The target was the regulatory protein GemA from Alphaproteobacteria, or possibly one domain of it, and the binder was a nanobody of 125 residues.

Target sequence: MSALARIHIAKKDLGLDDDTYRAVLVRVTGKSSAGDMSPKEHQAVIDEFINLNWKPGRRNWKAASKKAYVRKIWAIWGDLKKRGIWKSKSRESLIAFVLDLTNRDDPEFLTAGEANKVIEALKAMERRG

Starting nanobody: EVQLVESGGGLVQPGGSLRLSCAASGFTFSSSTMAWFRQAPGKEREGVSGIIVIAGVTYYADSVKGRFTISSDNAKNTVYLQMNSLRPEDTAVYYCARRKRFGLPGLSASEFDYWGKGTLVTVSS

In silico complex, binder last:
């Protein structure tokens, strides 16, 4: 499978809209089209998607974390999206929120205390809804 | 440097409408949380509405729910407050504010670190 094909699959698997997808490409490579990229740039984009919790070789499934509090964060976020409270469909939006709240760039590496802070912030959004 | 510039204030009759704008610069707007606060003479500054820009999550003080709408335009780095069905008690200086990094979401003024200079809204017959 070509690197270009993998990138397009990762976009679909991560649920990225076009604007978010292009923003990731530009941030990683300075280019807005995967078709214009070198093999090194393709690999950099693939590595960034893996950093965003993409699991290559999975069809439309997303890997669940082994940590209960990380699974809970993603579950609460999913409910906020379903209820229309969280407008963005992008996993990148949750990752950016977590980064801003805790300075952790991957929810998988949250400490239990940091995870609790994220969970309580998300639950507060439900109560405001 | 961080700058927040409010505009759109003015004199309006009860029942009228105004739209406030807050032009933001000097930070990554798309990952921010922005809010409107207001302060009437002799009163404490109070939270009106907030938006978590990356998430599209909006929230409102009970006194303005159903009458005010907060929104953002990420391309213009601008937050708006559409104020409808205005009342004399809405008279205040309205401030745009940005939430602190690592601050809790909400409308507590202590969670905000940058403030605009404000725009005056007067609701009077």
């Amino acid at each position: 499978m070509s690197a270009l094909a993998r990138i397009h699959i990762a976009k679909k698997d991560l649920g990225l809209d076009d604007d978010t997808y292009r923003a990731v490409l530009v941030r990683v490579t300075g280019k807005s089209s995967a078709g214009d990229m070198s093999p090194k740039e393709h690999q950099a984009v693939i590595d960034e998607f893996i950093n965003l919790n993409w699991k290559p070789g999975r069809r439309n499934w997303k890997a669940a974390s082994k940590k209960a509090y990380v699974r809970k964060i993603w579950a609460i976020w999913g409910d906020l999206k379903k209820r229309g409270i969280w407008k963005s469909k992008s996993r990148e939006s949750l990752i950016a929120f977590v980064l801003d709240l805790t300075n952790r760039d991957d929810p998988e590496f949250l400490t239990a205390g940091e995870a609790n802070k994220v969970i309580e912030a998300l639950k507060a959004m439900e109560r405001r809804g | 440097e961080v700058q927040l510039v409010e505009s759109g204030g003015g004199l309006v009759q009860p029942g009228g409408s105004l739209r406030l704008s807050c032009a933001a610069s000097g930070f990554t707007f798309s990952s921010s949380t922005m809010a409107w606060f207001r302060q009437a003479p002799g009163k404490e500054r109070e939270g009106v509405s907030g938006i978590i820009v990356i998430a599209g999550v909006t929230y409102y003080a009970d006194s303005v729910k159903g009458r005010f709408t907060i929104s953002s335009d990420n391309a213009k780095n601008t937050v708006y407050l559409q104020m409808n069905s205005l009342r004399p008690e809405d008279t205040a200086v309205y401030y745009c504010a940005r939430r602190k990094r690592f601050g809790l979401p909400g409308l507590s003024a202590s969670e905000f670190d940058y403030w605009g200079k404000g725009t005056l809204v007067t609701v009077s017959s």

The site on GemA comprised a helical stretch from Ser93 to Thr102, the loop residues Ile85 to Ser88 and Asn103, and a helical face bearing Lys117, Ala121, Met125 and Arg128. The nanobody's CDR2 lay against the Ile85 loop and nearby hydrophobic side chains, while its CDR3 lay around the target's Asp100. Residues are numbered sequentially along each chain, not by an antibody scheme.

All structures and outcomes described here were computed, and none was tested by experiment. Each mutant was made from the baseline, the best design up to that point, and compared with it.

The first mutant was R101G+P105L, in CDR3. The binder's Arg101 had formed a salt bridge with the target's Asp100 and hydrogen bonds to Asn103 and the Leu99 backbone, while Pro105 had rested on the target's Phe97 and Ala121. Versus the baseline, the mutant was predicted to bind far worse. It could not be placed reliably on the target. Glycine cannot supply arginine's polar contacts, and leucine lacks proline's backbone restraint, but the blame could not be divided between them.

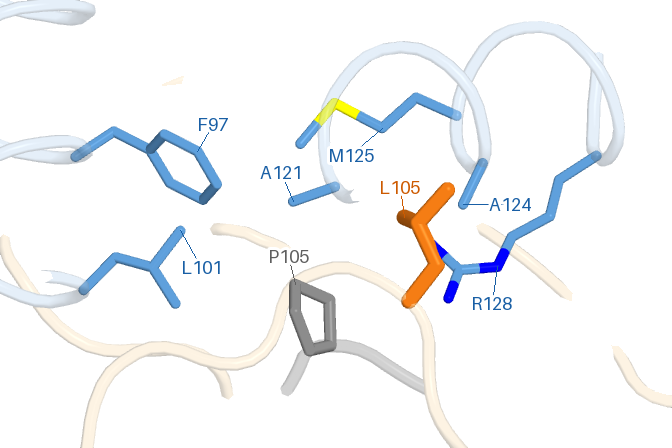
P105L overlaid on the baseline pose near the target's Phe97, Ala121 and Met125, with the old side chain gray, the new one orange and target residues blue. Throughout, dashed lines are the polar contacts of just the one model drawn; the discussion ignores those that don't recur across predictions.

P105I altered only the proline that had lain against the target's Phe97 and Ala121. The mutation made for a worse predicted binder. Again no dependable binding arrangement emerged. Isoleucine is hydrophobic too, so the proline probably contributed something more, such as its compact shape or its restraint of the loop.

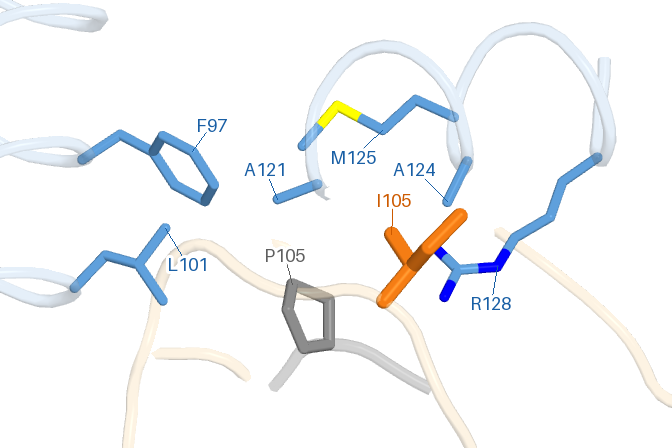
P105I overlaid on the baseline pose, with the target's Phe97, Ala121 and Met125.

T58D changed a CDR2 threonine that had made no lasting contact with GemA. After the mutation, the nanobody was expected to bind more tightly, and this mutant became the baseline. Asp58 formed a salt bridge with the target's Lys87. The gain plausibly came from pairing with a lysine side chain next to an existing backbone contact, at a position that had little to lose.

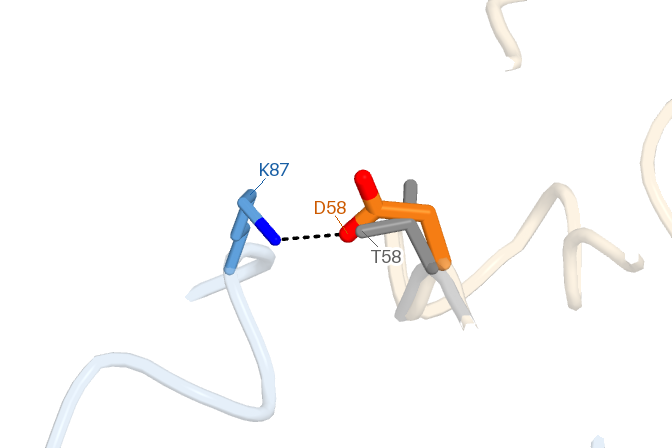
T58D beside the target's Lys87.

G56Q replaced a CDR2 glycine whose backbone was hydrogen-bonded to the target's Lys87. The computed verdict was an impaired binder. Gln56 lay against the lysine, but the backbone hydrogen bond was gone. Glycine tolerates backbone angles that other residues resist, and the loop may have needed that freedom to make the bond.

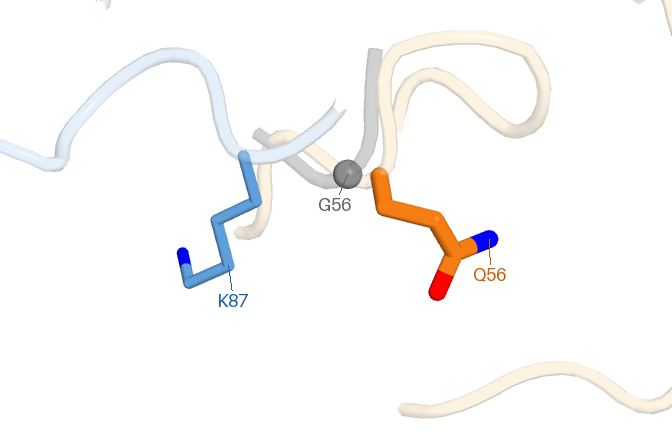
G56Q beside the target's Lys87.

S31Q lengthened a CDR1 serine that only grazed the target's Asp100. With the glutamine present, the modelled hold on GemA stayed about the same, and the baseline was retained. Gln31 likewise only brushed Asp100, so the longer polar side chain apparently found no useful partner.

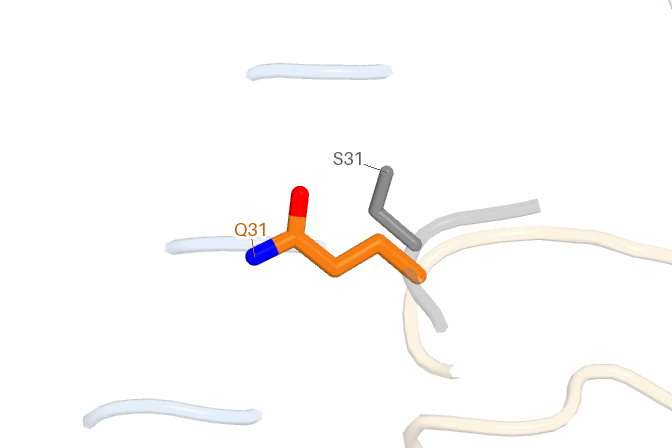
S31Q, with no target residue close enough to be drawn.

I54G+G103A changed both main binding loops. Ile54 in CDR2 had packed against the target's Ser93, and Gly103 in CDR3 had lightly touched its Leu101. Relative to the baseline, the mutant was predicted to bind better, and both mutations were carried forward. Gly54 made only glancing contact with the target's Ser88 and Ser93, while Ala103 remained at the fringe of Leu101. These contacts did not explain the gain. Glycine may have relieved crowding, or alanine may have steadied CDR3, but neither was tested alone.

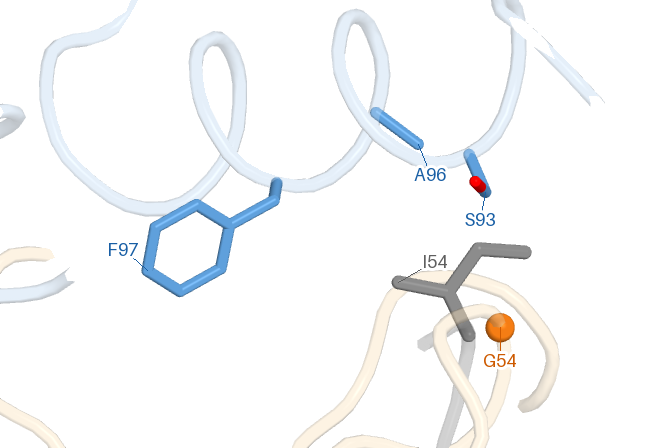
I54G near the target's Ser93, Ala96 and Phe97.

F102Y added a hydroxyl to the binder's Phe102 in CDR3. Its ring had packed against the target's Thr102 and Asn103, and its backbone had hydrogen-bonded to Lys117 and the Asp100 backbone. The result was an essentially unchanged binder by prediction, and the mutation was not kept. Tyr102 preserved these interactions and also lay against the target's Leu101. The ring presumably did the same work in both residues, and the hydroxyl gained no bond.

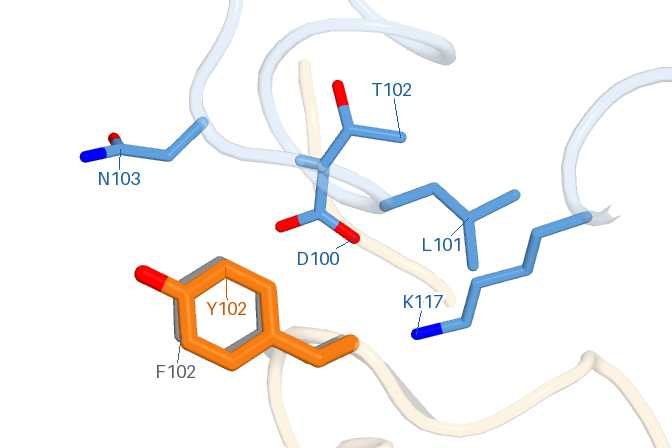
F102Y among the target's Asp100, Leu101, Thr102, Asn103 and Lys117.

P105W put a large aromatic in place of the CDR3 proline, which in this baseline rested on the target's Phe97. After this change, the nanobody was expected to bind more loosely. Trp105 lay along the target's Ala121, Ala124, Met125 and Arg128 and hydrogen-bonded to the Ala121 backbone, but it no longer reached Phe97. A broader contact was therefore not a better one. As with isoleucine, the loss of proline's close fit or rigidity seemed to outweigh the added bulk.

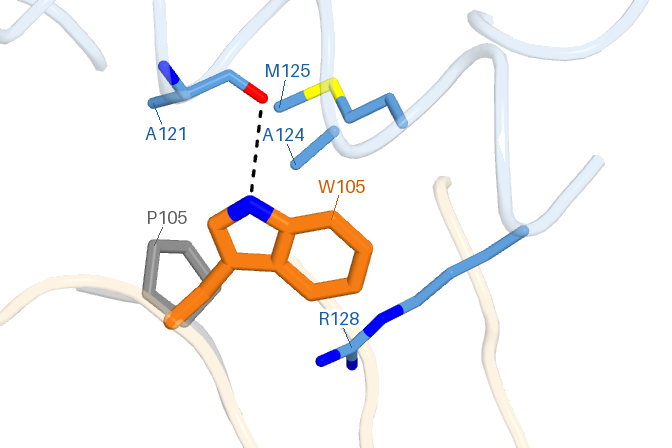
P105W by the target's Ala121, Ala124, Met125 and Arg128, with the earlier binder overlaid on the new pose.

The next mutant was A55Y+R101N. Ala55 in CDR2 had sat against the target's Trp86, with backbone-to-backbone hydrogen bonds to Lys87 and Ser88, and the binder's Arg101 had engaged Leu99, Asp100 and Asn103. The predicted verdict was a severely impaired binder. No trustworthy complex was obtained. Tyrosine may have been too large for the alanine's place, and asparagine has neither the charge nor the reach of arginine; either could have been responsible.

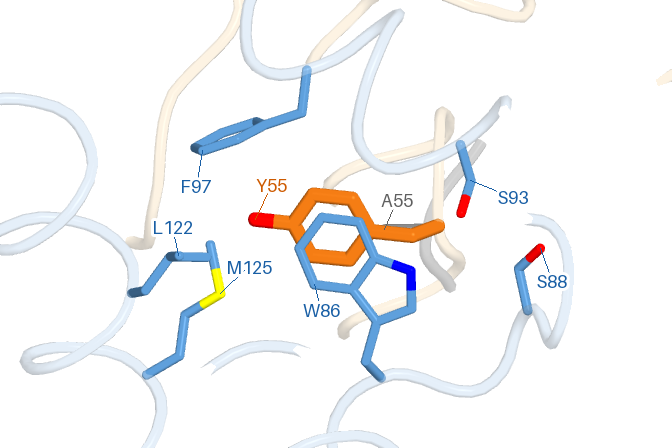
A55Y overlaid on the baseline pose, near the target's Trp86, Ser88, Ser93 and Phe97.

F102N+L104H made two hydrophobic CDR3 residues more polar. The binder's Phe102 had covered the target's Thr102 and Asn103 while bonding through its backbone to Asp100 and Lys117, and Leu104 had leaned on Lys117. With both mutations present, the computed hold loosened greatly. The binder's Asn102 kept the backbone bonds and hydrogen-bonded to the target's Asn103, but the ring's packing was lost. His104 touched Ala121 instead of Lys117, and Pro105 also met Ala121. The new contacts apparently could not replace the nonpolar ones, although the two mutations' shares were unresolved.

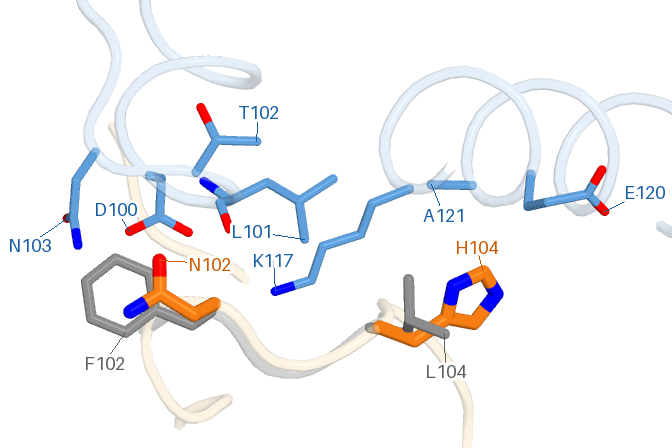
F102N+L104H with the target's Asp100, Thr102, Asn103, Lys117 and Ala121.

A55S added a hydroxyl to the alanine that sat against the target's Trp86 and paired with the backbone of Lys87 and Ser88. Compared with the baseline, it was predicted to bind worse. Ser55 retained all of these interactions, so the contacts alone did not account for the loss. One possibility was that the hydroxyl gave up its water in a confined space without finding a partner.

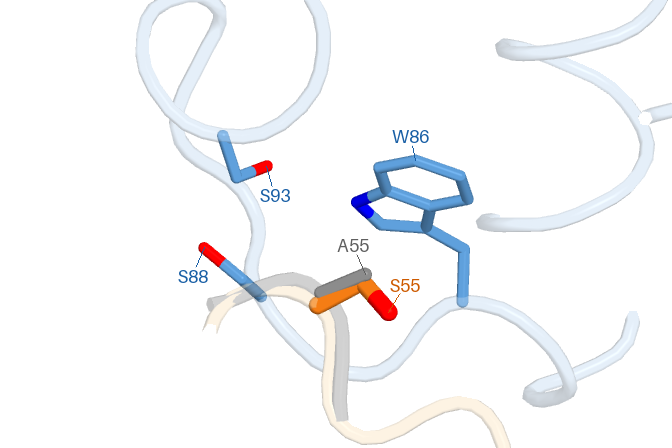
A55S near the target's Trp86, Ser88 and Ser93.

S31K+R99N added a positive charge to CDR1 and removed one from CDR3. Ser31 had skimmed the target's Ala96 and Asp100, while the binder's Arg99 had formed a salt bridge with Asp100. The pair made for a far worse predicted binder. Its position on GemA was left uncertain. Loss of the salt bridge was a plausible cause, but an unfavorable lysine at position 31 could not be excluded.

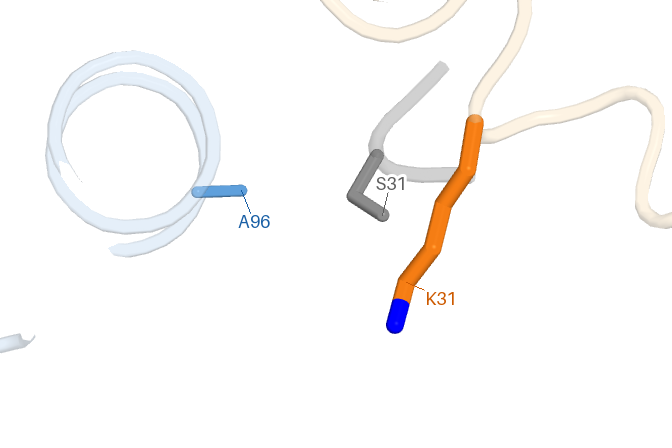
S31K near the target's Ala96.

S31T added just a methyl group to the same serine, at the margin of the target's Ala96 and Asp100. Afterwards the nanobody was expected to bind much as before, and the serine was retained. Thr31 settled against Ala96 without evident benefit. Together with the glutamine mutant, this suggested a peripheral position that tolerated uncharged polar residues.

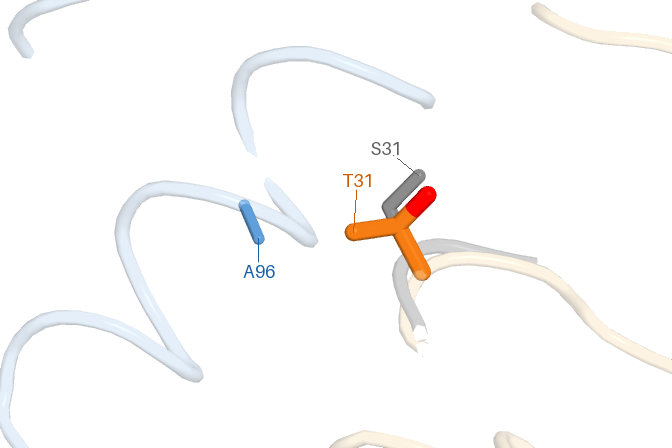
S31T near the target's Ala96.

R99K exchanged the CDR3 arginine that was salt-bridged to the target's Asp100 for the other strongly basic residue. The computed verdict was an improved binder, which became the baseline. Lys99 kept the salt bridge, and the binder's Leu104 gained contact with the target's Leu101. The smaller charged group may have let the loop settle more closely while preserving the ion pair.

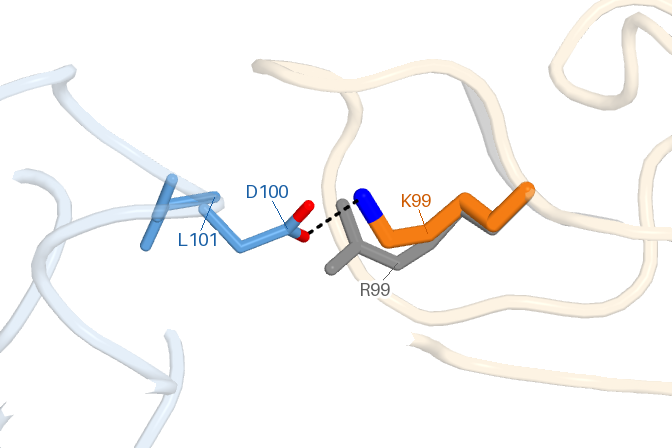
R99K with the target's Asp100 and Leu101.

F102T replaced the binder's ring that lay over the target's Thr102 and Asn103, at the residue whose backbone bonded to Asp100 and Lys117. With threonine there, the modelled hold weakened sharply. No convincing bound arrangement was found. Since tyrosine had been tolerated and the asparagine-containing mutant had fared badly, the position probably needed a broad aromatic surface as well as its backbone bonds.

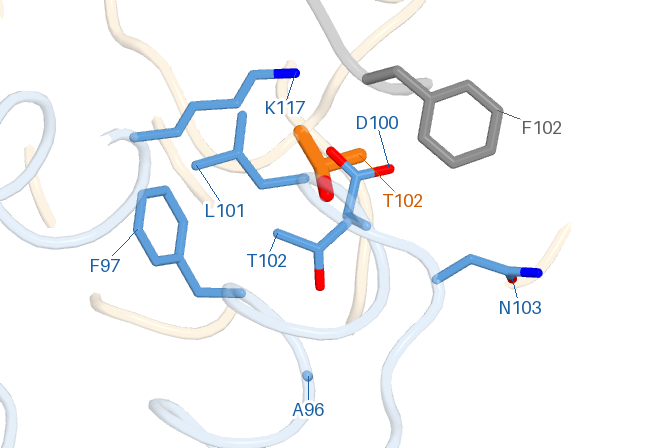
F102T overlaid on the baseline pose, among the target's Asp100, Leu101, Thr102, Asn103 and Lys117.

A55E introduced an acid in place of the alanine held between the target's Trp86 and the backbone of Lys87 and Ser88. Versus the baseline, it was predicted to bind far worse. The mutant could not be docked with any certainty. Glutamate would probably have forced bulk and charge into a tight, largely nonpolar space, an explanation consistent with the serine and tyrosine mutants. An acid had helped at nearby position 58, where it met Lys87, so placement evidently mattered.

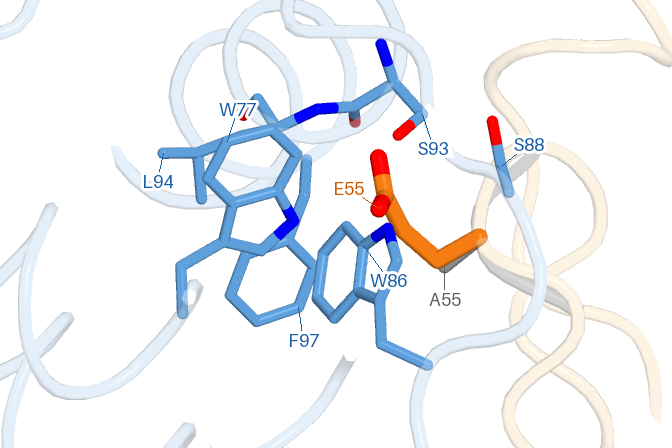
A55E overlaid on the baseline pose, near the target's Trp77, Trp86, Leu94 and Phe97.

R101Y substituted the binder's arginine that linked the target's Asp100, Asn103 and Leu99 backbone. This made for a much poorer binder in the prediction. It too lacked a well-defined place on the target. Tyrosine is large and can donate a hydrogen bond, but it has no positive charge and cannot bridge several acceptors as a guanidinium group does. This single mutation supported the inference that losing the arginine had also harmed the earlier double mutants.

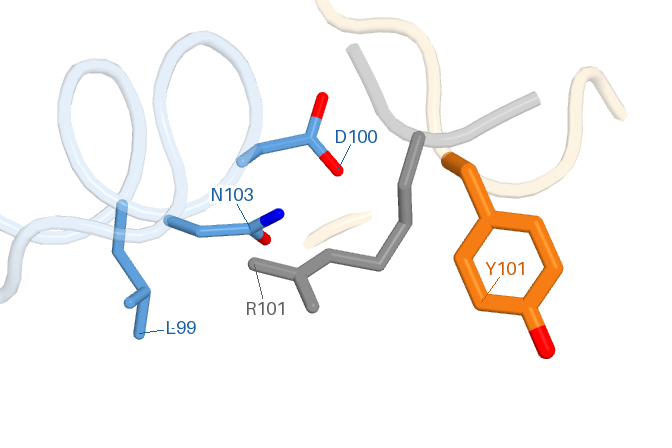
R101Y with the target's Leu99, Asp100 and Asn103.

The best design overall carried I54G+T58D+R99K+G103A. It was predicted to bind far better than the starting nanobody, with a confidently modelled interface.

Final nanobody: EVQLVESGGGLVQPGGSLRLSCAASGFTFSSSTMAWFRQAPGKEREGVSGIIVGAGVDYYADSVKGRFTISSDNAKNTVYLQMNSLRPEDTAVYYCARKKRFALPGLSASEFDYWGKGTLVTVSS

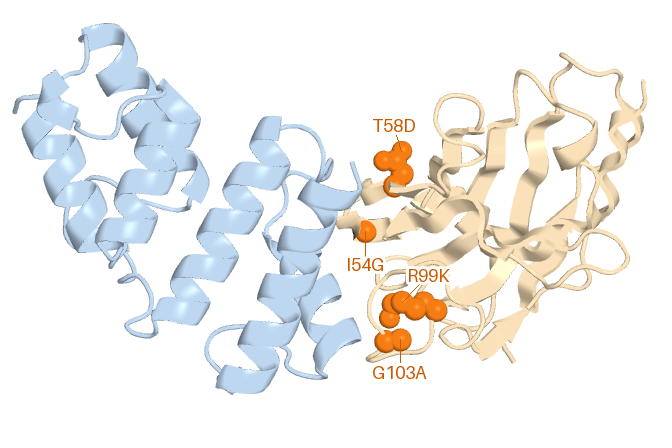
The final complex, with the target pale blue, the binder pale orange and the side chains that differ from the start shown as orange spheres.

On the CDR3 side, the predictions favored two positive charges directed at the target's Asp100: lysine at binder position 99, and arginine at 101, which also bonded to Asn103 and the Leu99 backbone. They favored phenylalanine or tyrosine at binder position 102, over the target's Thr102 and Asn103, and proline at 105, against Phe97. The binder's Leu104 supplied nonpolar contact with the target's Leu101 and Lys117, though it was never varied alone.

On the CDR2 side, they favored alanine at 55 against the target's Trp86, glycine at 56 for the backbone bond to Lys87, and aspartate at 58 for that lysine's charge. The binder's Ile52, Val57 and Tyr59, never mutated, covered the target's Ile85, Trp86, Phe97, Met125 and Arg128. The binder's Gly54 and Ala103 were favored as a pair, and position 31 offered no gain. The changes to avoid, by prediction, were larger or polar residues at 55, glutamine at 56, bulkier hydrophobic residues at 105, small polar residues at 102 and loss of positive charge opposite Asp100.